Minibinder variants against a Novosphingobium MarR family transcriptional regulator

Target sequence: MHRHRPELLPAPSRRIIMGMTKPAAITLLAWDRLLDAGARAMRAARRELKRAGLPPLEWYDILAAIDRRGPGRPRDLQAYLGIEQYNLSRLLSRMERAGLVTIMPCPGDARGQIVDLTPAGREQRAAMWPAYSTAIHHTMESRLDSDERIQLAGMLEKVA

Starting binder sequence: RPAITLARLVEAASNGDAEVFRRHGLDLERVARRAGYDSAEDLREAMQNGGEGVFRLNDVLSR

Predicted structure:
Amino acid sequence: MHRHRPELLPAPSRRIIMGMTKPAAITLLAWDRLLDAGARAMRAARRELKRAGLPPLEWYDILAAIDRRGPGRPRDLQAYLGIEQYNLSRLLSRMERAGLVTIMPCPGDARGQIVDLTPAGREQRAAMWPAYSTAIHHTMESRLDSDERIQLAGMLEKVA
Amino acid sequence: RPAITLARLVEAASNGDAEVFRRHGLDLERVARRAGYDSAEDLREAMQNGGEGVFRLNDVLSR
Repeated sequence: MHRHRPELLPAPSRRIIMGMTKPAAITLLAWDRLLDAGARAMRAARRELKRAGLPPLEWYDILAAIDRRGPGRPRDLQAYLGIEQYNLSRLLSRMERAGLVTIMPCPGDARGQIVDLTPAGREQRAAMWPAYSTAIHHTMESRLDSDERIQLAGMLEKVA
Repeated sequence: RPAITLARLVEAASNGDAEVFRRHGLDLERVARRAGYDSAEDLREAMQNGGEGVFRLNDVLSR
């Protein structure tokens, strides 16, 4: 692949140096451990839910998000959860068929929708909590003491 | 408010420790109401029995 044309513009070495910053080595290590710990935590949660014969982690995340935020538009829920629109739409449709959420027209905007929990959805989230909390225990509480968990939560809040 | 202070306040609320809140110029009962609970005790129960009280409390304190 050739890049002949862009190299003729501004002084490339000065712009490249000013626009590029390497992370410190400890920052790279912390970044790697953060991503790995997140992946391991998600895997533990999926495992505990599966062992208990409960719905997938994605359903728990959706139920928890609606419970925390209240009724809202799918677009806002998507942004909060960080998942693609078509994946969220498919999950919500399945969860509505299961009776866990309602999808209704948005007041004042007939083209918009509002998603909310049903009583069965609140009950389902509560039923999933013991398995989910076991994963939290195994990944966090069994490995860190109380002061370490406080420090970790505080540091992660800074980067969120 | 520093992020470590928010984490300490969340832990204090889970223990019912109103004194930690007072030291930071806060009223635990008033904060619980802002988080959507009738009392600090209702907040504690919601923090322990499904975790949602943790996130609602943190959201209120982060403002």

All structures and binding outcomes here are computed predictions, and none has been measured.

1. A18D puts an acidic side chain in helix 2 of the starting binder, which is the first template. This template cannot be placed reliably on the target, so A18 has no assignable contacts. No effect on affinity is expected from A18D. The variant's placement is also uncertain, and the template keeps A18.

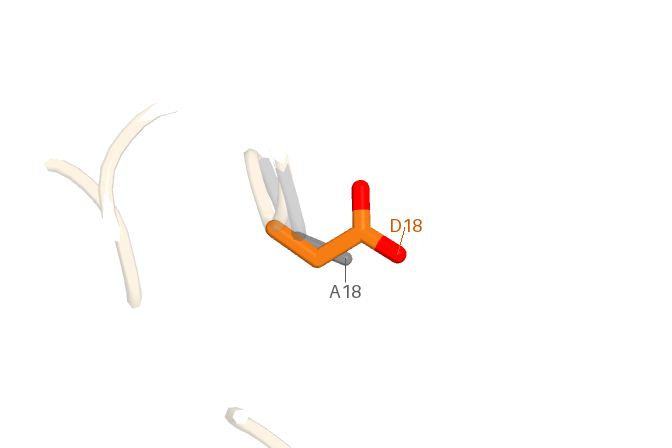
Close-up of A18D, with the old side chain in gray and the new one in orange; target residues, blue in other close-ups, are too distant to draw. These views use one predicted model apiece and draw its polar contacts as dashes; the text goes by what most predictions agree on, which may be fewer bonds.

2. E11I and N49D remove a negative charge from helix 1 and add one to a loop, at positions with no known target partners. The variant is predicted to perform worse against the target than the template. It has no dependable binding mode to explain the drop, and neither mutation is kept.

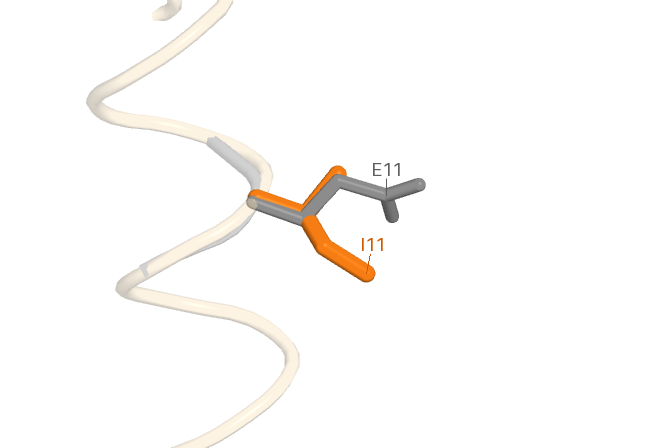
E11I, with the old binder laid onto the new pose and no target residue near enough to draw.

3. Q48E turns a helix 4 amide, whose contacts are undetermined, into an acid of similar size. One would expect this variant to bind more weakly than the template. The added charge is the likely cause, though the modelled complex is too uncertain to show where it acts. Q48 stays.

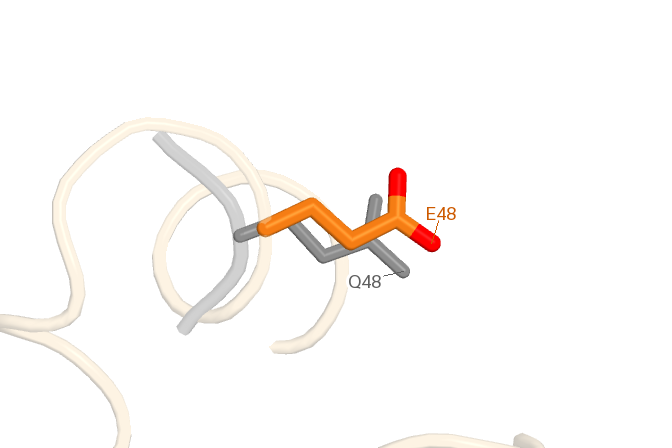
Close-up of Q48E, with no target residue within drawing range.

4. Q48F and R56S place an aromatic ring in helix 4 and remove a positive charge from helix 5. Neither original residue has a defined partner. After these mutations, the binder is predicted to lose affinity relative to the template. Its position remains unresolved, leaving the loss unexplained, and both are dropped.

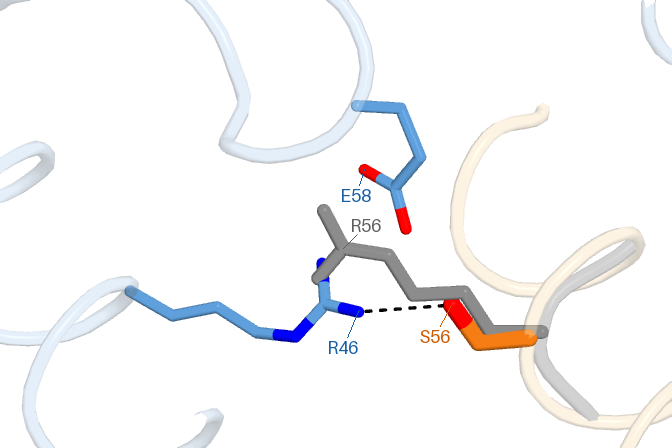
R56S with target R46 and E58, the old binder laid onto the new pose.

5. F55L and D59E exchange a ring for a branched side chain and lengthen an acid, both in helix 5, whose contacts are unknown. The predicted effect on affinity is detrimental. Both changes are fairly conservative, and there is no trustworthy interface to show which one matters. The template is unchanged.

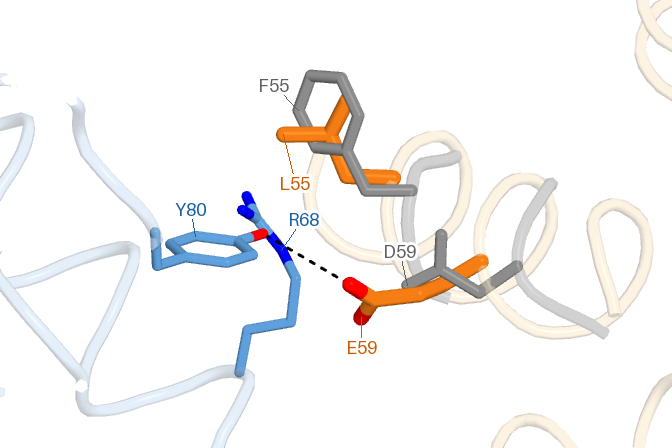
D59E and F55L, shown with target R68 and Y80.

6. G51D and F55W add an acid and enlarge a ring in helix 5, again without established contacts for the old residues. In the prediction, this variant performs worse than the template. It too lacks a reliable placement, so the reason is unclear, and neither mutation goes forward.

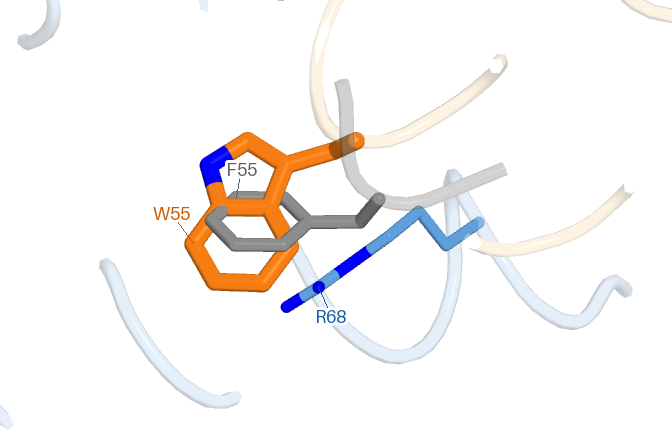
F55W, shown with target R68.

7. A3L in helix 1 and E52W in helix 5 add hydrophobic bulk at positions whose partners are undetermined. One would expect weaker binding than with the template. The larger side chains do not settle the binder onto any one site, and both are set aside.

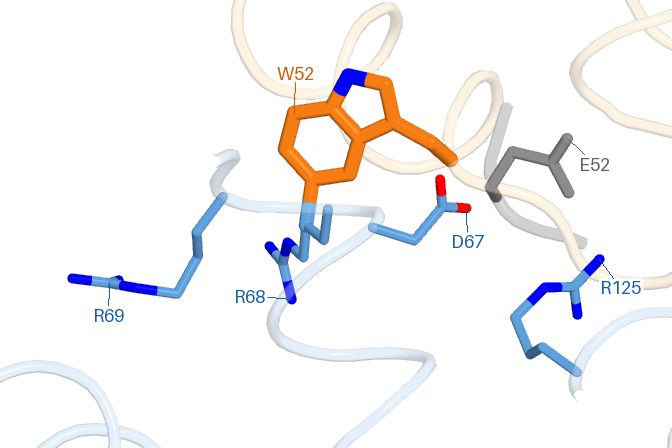
E52W, shown with target D67, R68, R69 and R125.

8. L6R adds a positive charge to helix 1, and G51F adds an aromatic ring to helix 5. Neither L6 nor G51 has assignable contacts. After these mutations, the binder shows a large predicted gain in affinity over the template. It now takes up a well-defined position: R6 forms a salt bridge with target E157, and F51 nestles against target Y60, W129, Y132 and I136. The ring plausibly covers a hydrophobic patch that glycine cannot, while the charge pair secures a second helix, but this variant does not separate their contributions. It becomes the template.

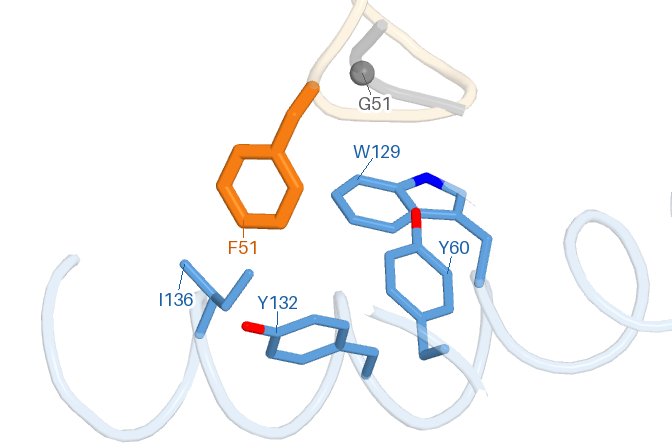
G51F among target Y60, W129, Y132 and I136.

9. A3I and R8M both alter helix 1. A3 lies against target G154 and E157, while R8 pairs with target D147 and rests on target I150. The predicted effect on affinity is strongly detrimental, and the binder can no longer be placed with confidence. Isoleucine may be too bulky where alanine approaches the target helix, and methionine cannot form the salt bridge. Either could contribute, and neither is kept.

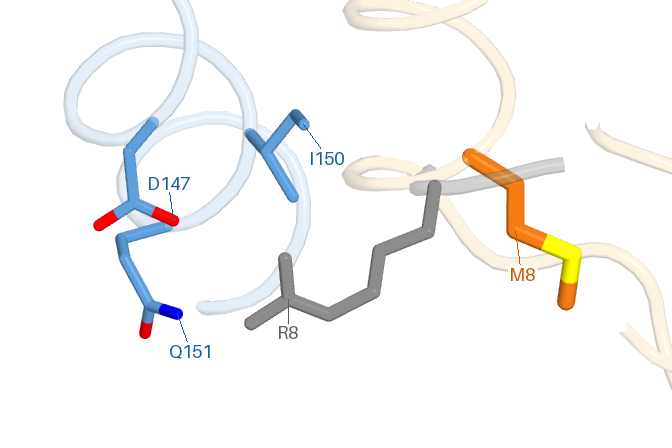
R8M with target D147, I150 and Q151, the variant laid onto the template's pose.

10. F55H substitutes a smaller, polar ring for a helix 5 phenylalanine that only grazes target R68. The variant is predicted to perform on par with the template. H55 sits against target R68 and hydrogen bonds to it, but binder A3 loses contact with target G154 and E157. The local gain may be offset by that loss, and F55 stays.

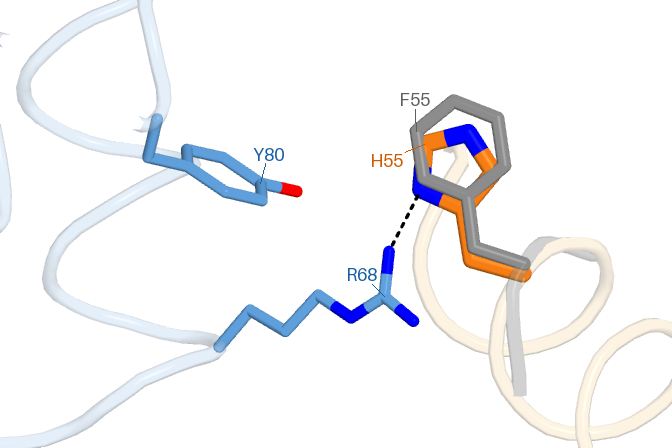
F55H, shown with target R68 and Y80.

11. E11M and Q48I replace polar residues with hydrophobic ones. In helix 1, E11 hydrogen bonds to target S146 and touches target I150, while Q48 in helix 4 makes a backbone hydrogen bond to target W129. One would expect this variant to bind more tightly than the template. M11 lies across target S146 and I150, and I48 retains the backbone bond. Binder N58 gains a hydrogen bond to target E157, while binder R8 loses its salt bridge to target D147. Methionine may suit the nonpolar surface of target I150 better than an acid does, although I48 could also contribute. Both mutations enter the template.

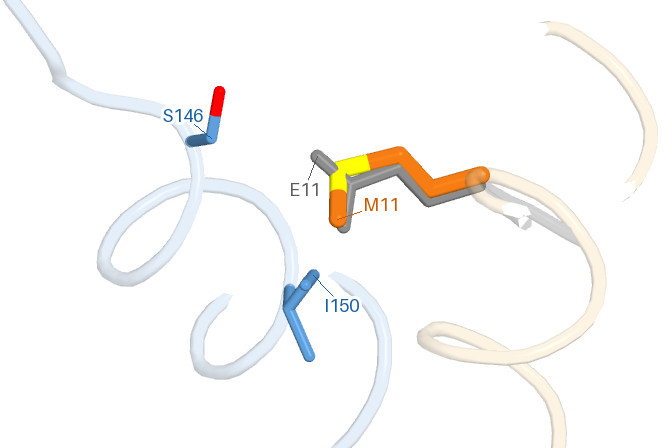
E11M, shown with target S146 and I150.

12. R6L and E52D change both ends of the interface. R6 in helix 1 pairs with target E157, and E52 in helix 5 lies along target R68 and forms a salt bridge with it. After these mutations, the binder shows a large predicted loss in affinity. L6 makes no lasting contact, while D52 pairs with target R125 and sits near the like charge of target D67. Binder I4 moves from target G154 to I150. The backbone bond to target W129 passes from binder I48 to N49, which releases target R125. Losing both original salt bridges and adding repulsion probably accounts for the drop. The template keeps R6 and E52.

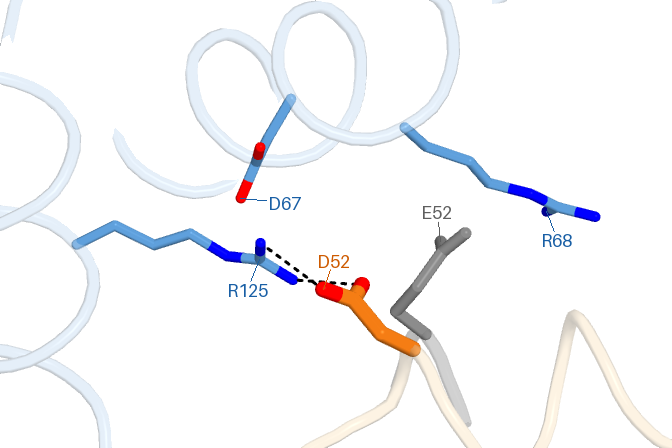
E52D among target D67, R68 and R125.

13. E52W, this time alone, replaces the glutamate paired with target R68 by a large, neutral ring. The expected effect on affinity is detrimental. W52 still leans on target R68, but the salt bridge is gone, which suggests that the charge pairing matters beyond simple contact. E52 stays.

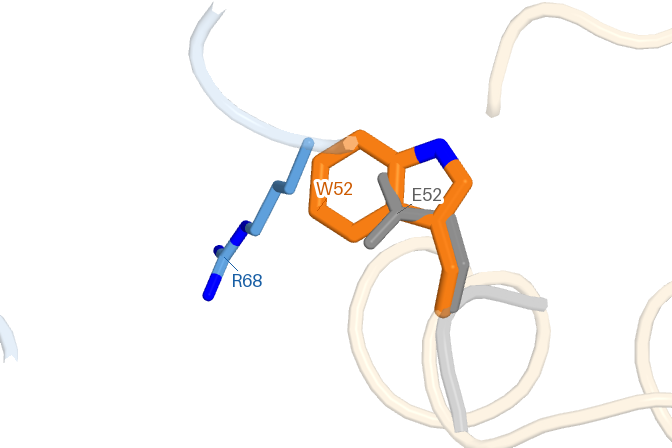
E52W, shown with target R68.

14. R1D reverses the side-chain charge at the binder's N-terminus, where R1 has no persistent target partner. The variant is predicted to perform better than the template. D1 forms a salt bridge with target K158, and binder A3 now touches that lysine too, although binder N58 loses its hydrogen bond to target E157. An acid probably suits this spot because it attracts a lysine that arginine would repel. D1 joins the template.

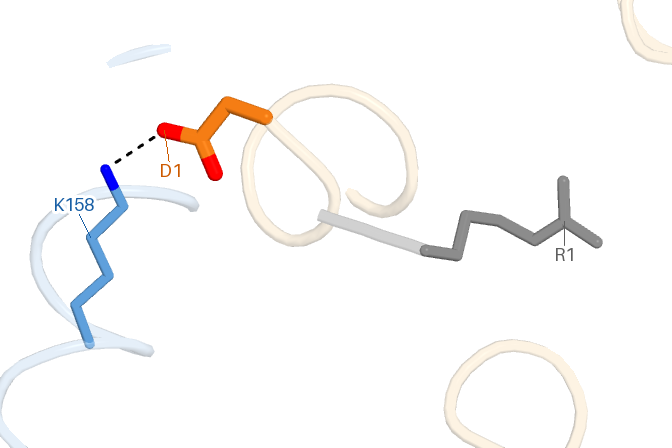
R1D with target K158, the old binder laid onto the new pose.

15. R8M and E52D change the arginine resting on target I150 and the glutamate paired with target R68. One would expect the variant to bind more weakly than the template. M8 preserves the contact with target I150, whereas D52 again trades target R68 for R125 and comes close to target D67. The shorter acid looks the likelier cause, since it keeps the charge but holds it in a different place, though it is not tested alone. Neither mutation is retained.

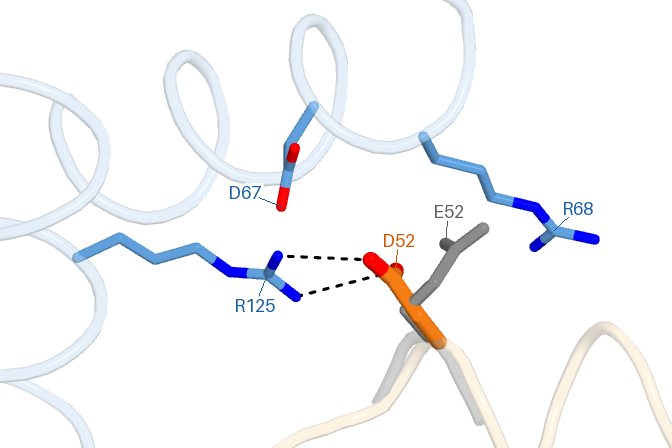
Close-up of E52D with target D67, R68 and R125.

16. R8W puts a bulky ring in helix 1, where R8 contacts target I150. After this mutation, the binder is predicted to show a large loss in affinity relative to the template. W8 finds no stable partner, the binder shifts on the target, and binder M11 loses touch with target S146. A rigid indole apparently cannot lie where the flexible arginine does. R8 stays.

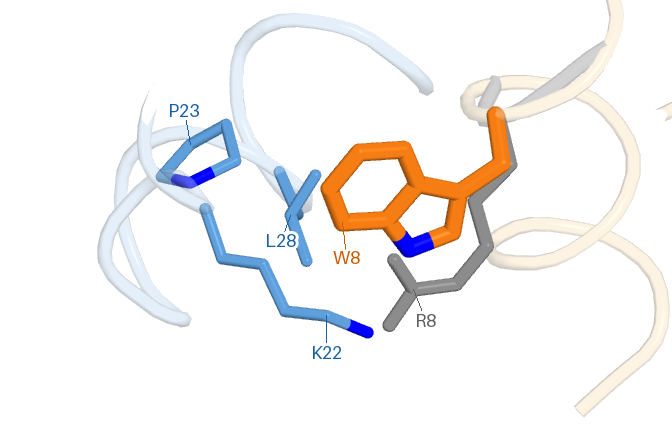
R8W with target K22, P23 and L28, the old binder laid onto the new pose.

17. F51V shrinks the helix 5 side chain that contacts target Y60, W129, Y132 and I136. The computed effect on affinity is detrimental. V51 reaches only target Y60 and W129. Binder E52 loses its salt bridge to target R68 and settles against target A64 and the acidic D67, while binder N49 loses its backbone bond to target R125. Valine seems too small to span the patch, and its neighbours rearrange. F51 stays.

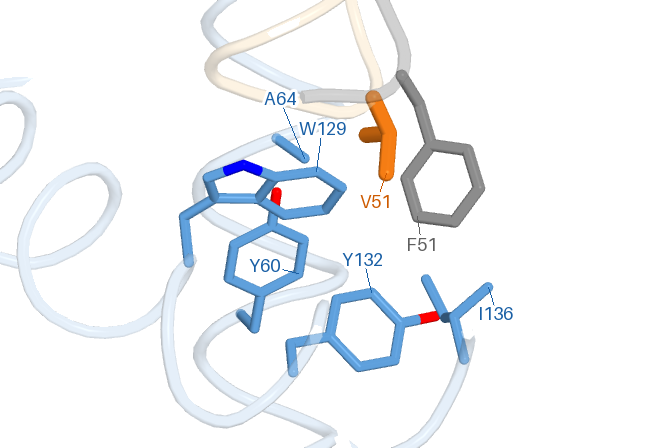
F51V among target Y60, A64, W129, Y132 and I136.

18. N49V changes the loop residue whose backbone bonds to target R125, and F51L changes the ring seated on target Y60, W129, Y132 and I136. The variant is predicted to perform worse than the template. V49 keeps the backbone bond, but L51 touches only target W129 and Y132. As with F51V, incomplete coverage of the patch is a likely reason, although a cost from N49V cannot be excluded. Both are dropped.

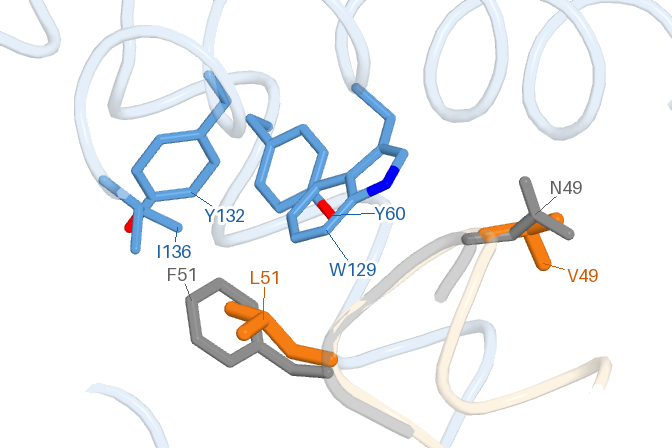
F51L and N49V, shown with target Y60, W129, Y132 and I136.

19. M11H and G50L replace the helix 1 methionine lying on target S146 and I150 and a loop glycine that just brushes target Y60, R125 and W129. One would expect far weaker binding than with the template. The binder loses its defined placement, so no new contacts can be read. Leucine may crowd the target or strain the loop, and histidine may suit target I150 poorly, but the two effects cannot be separated. Neither mutation is kept.

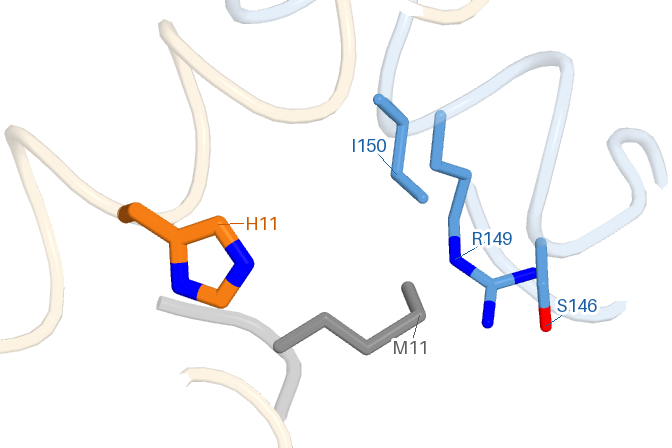
M11H with target S146, R149 and I150, the variant laid onto the template's pose.

The best design overall is variant 14, which carries R1D, L6R, E11M, Q48I and G51F. It is predicted to bind far better than the starting binder, with a confidently modelled interface.

Final binder sequence: DPAITRARLVMAASNGDAEVFRRHGLDLERVARRAGYDSAEDLREAMINGFEGVFRLNDVLSR

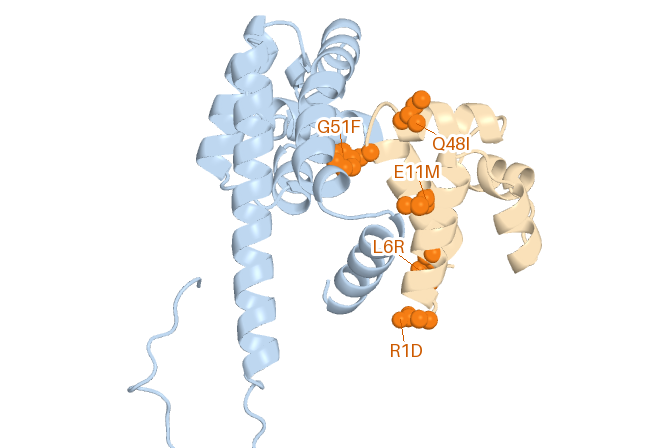
The whole final complex, with the target in pale blue, the binder in pale orange and the side chains that differ from the start as orange spheres.

The predictions favor a binder that covers the target's hydrophobic patch and matches the charges elsewhere on the site. Binder position 51 does best with phenylalanine, which spans target Y60, W129, Y132 and I136, whereas valine and leucine reach only part of that surface. Beside it, position 52 favors an acid with glutamate's reach to pair with target R68, which also touches binder F55 and forms a salt bridge with binder D59. Binder positions 48 and 49 bond to target W129 and R125 through the backbone, and those bonds can survive side-chain changes.

Around binder helix 1, the predictions favor an acid at position 1 for target K158 and arginine at position 6 for target E157. Binder A3 and I4 lie over target G154, and binder A7, R8 and M11 gather around target I150. The support for R6 and M11 comes from paired mutations, so it is less direct than that for D1, F51 and E52.

The predictions argue against a smaller side chain at binder position 51, a neutral ring or shorter acid at 52, and tryptophan at 8. Extra bulk at positions 3 and 50 also calls for caution, although each is tested only alongside another mutation.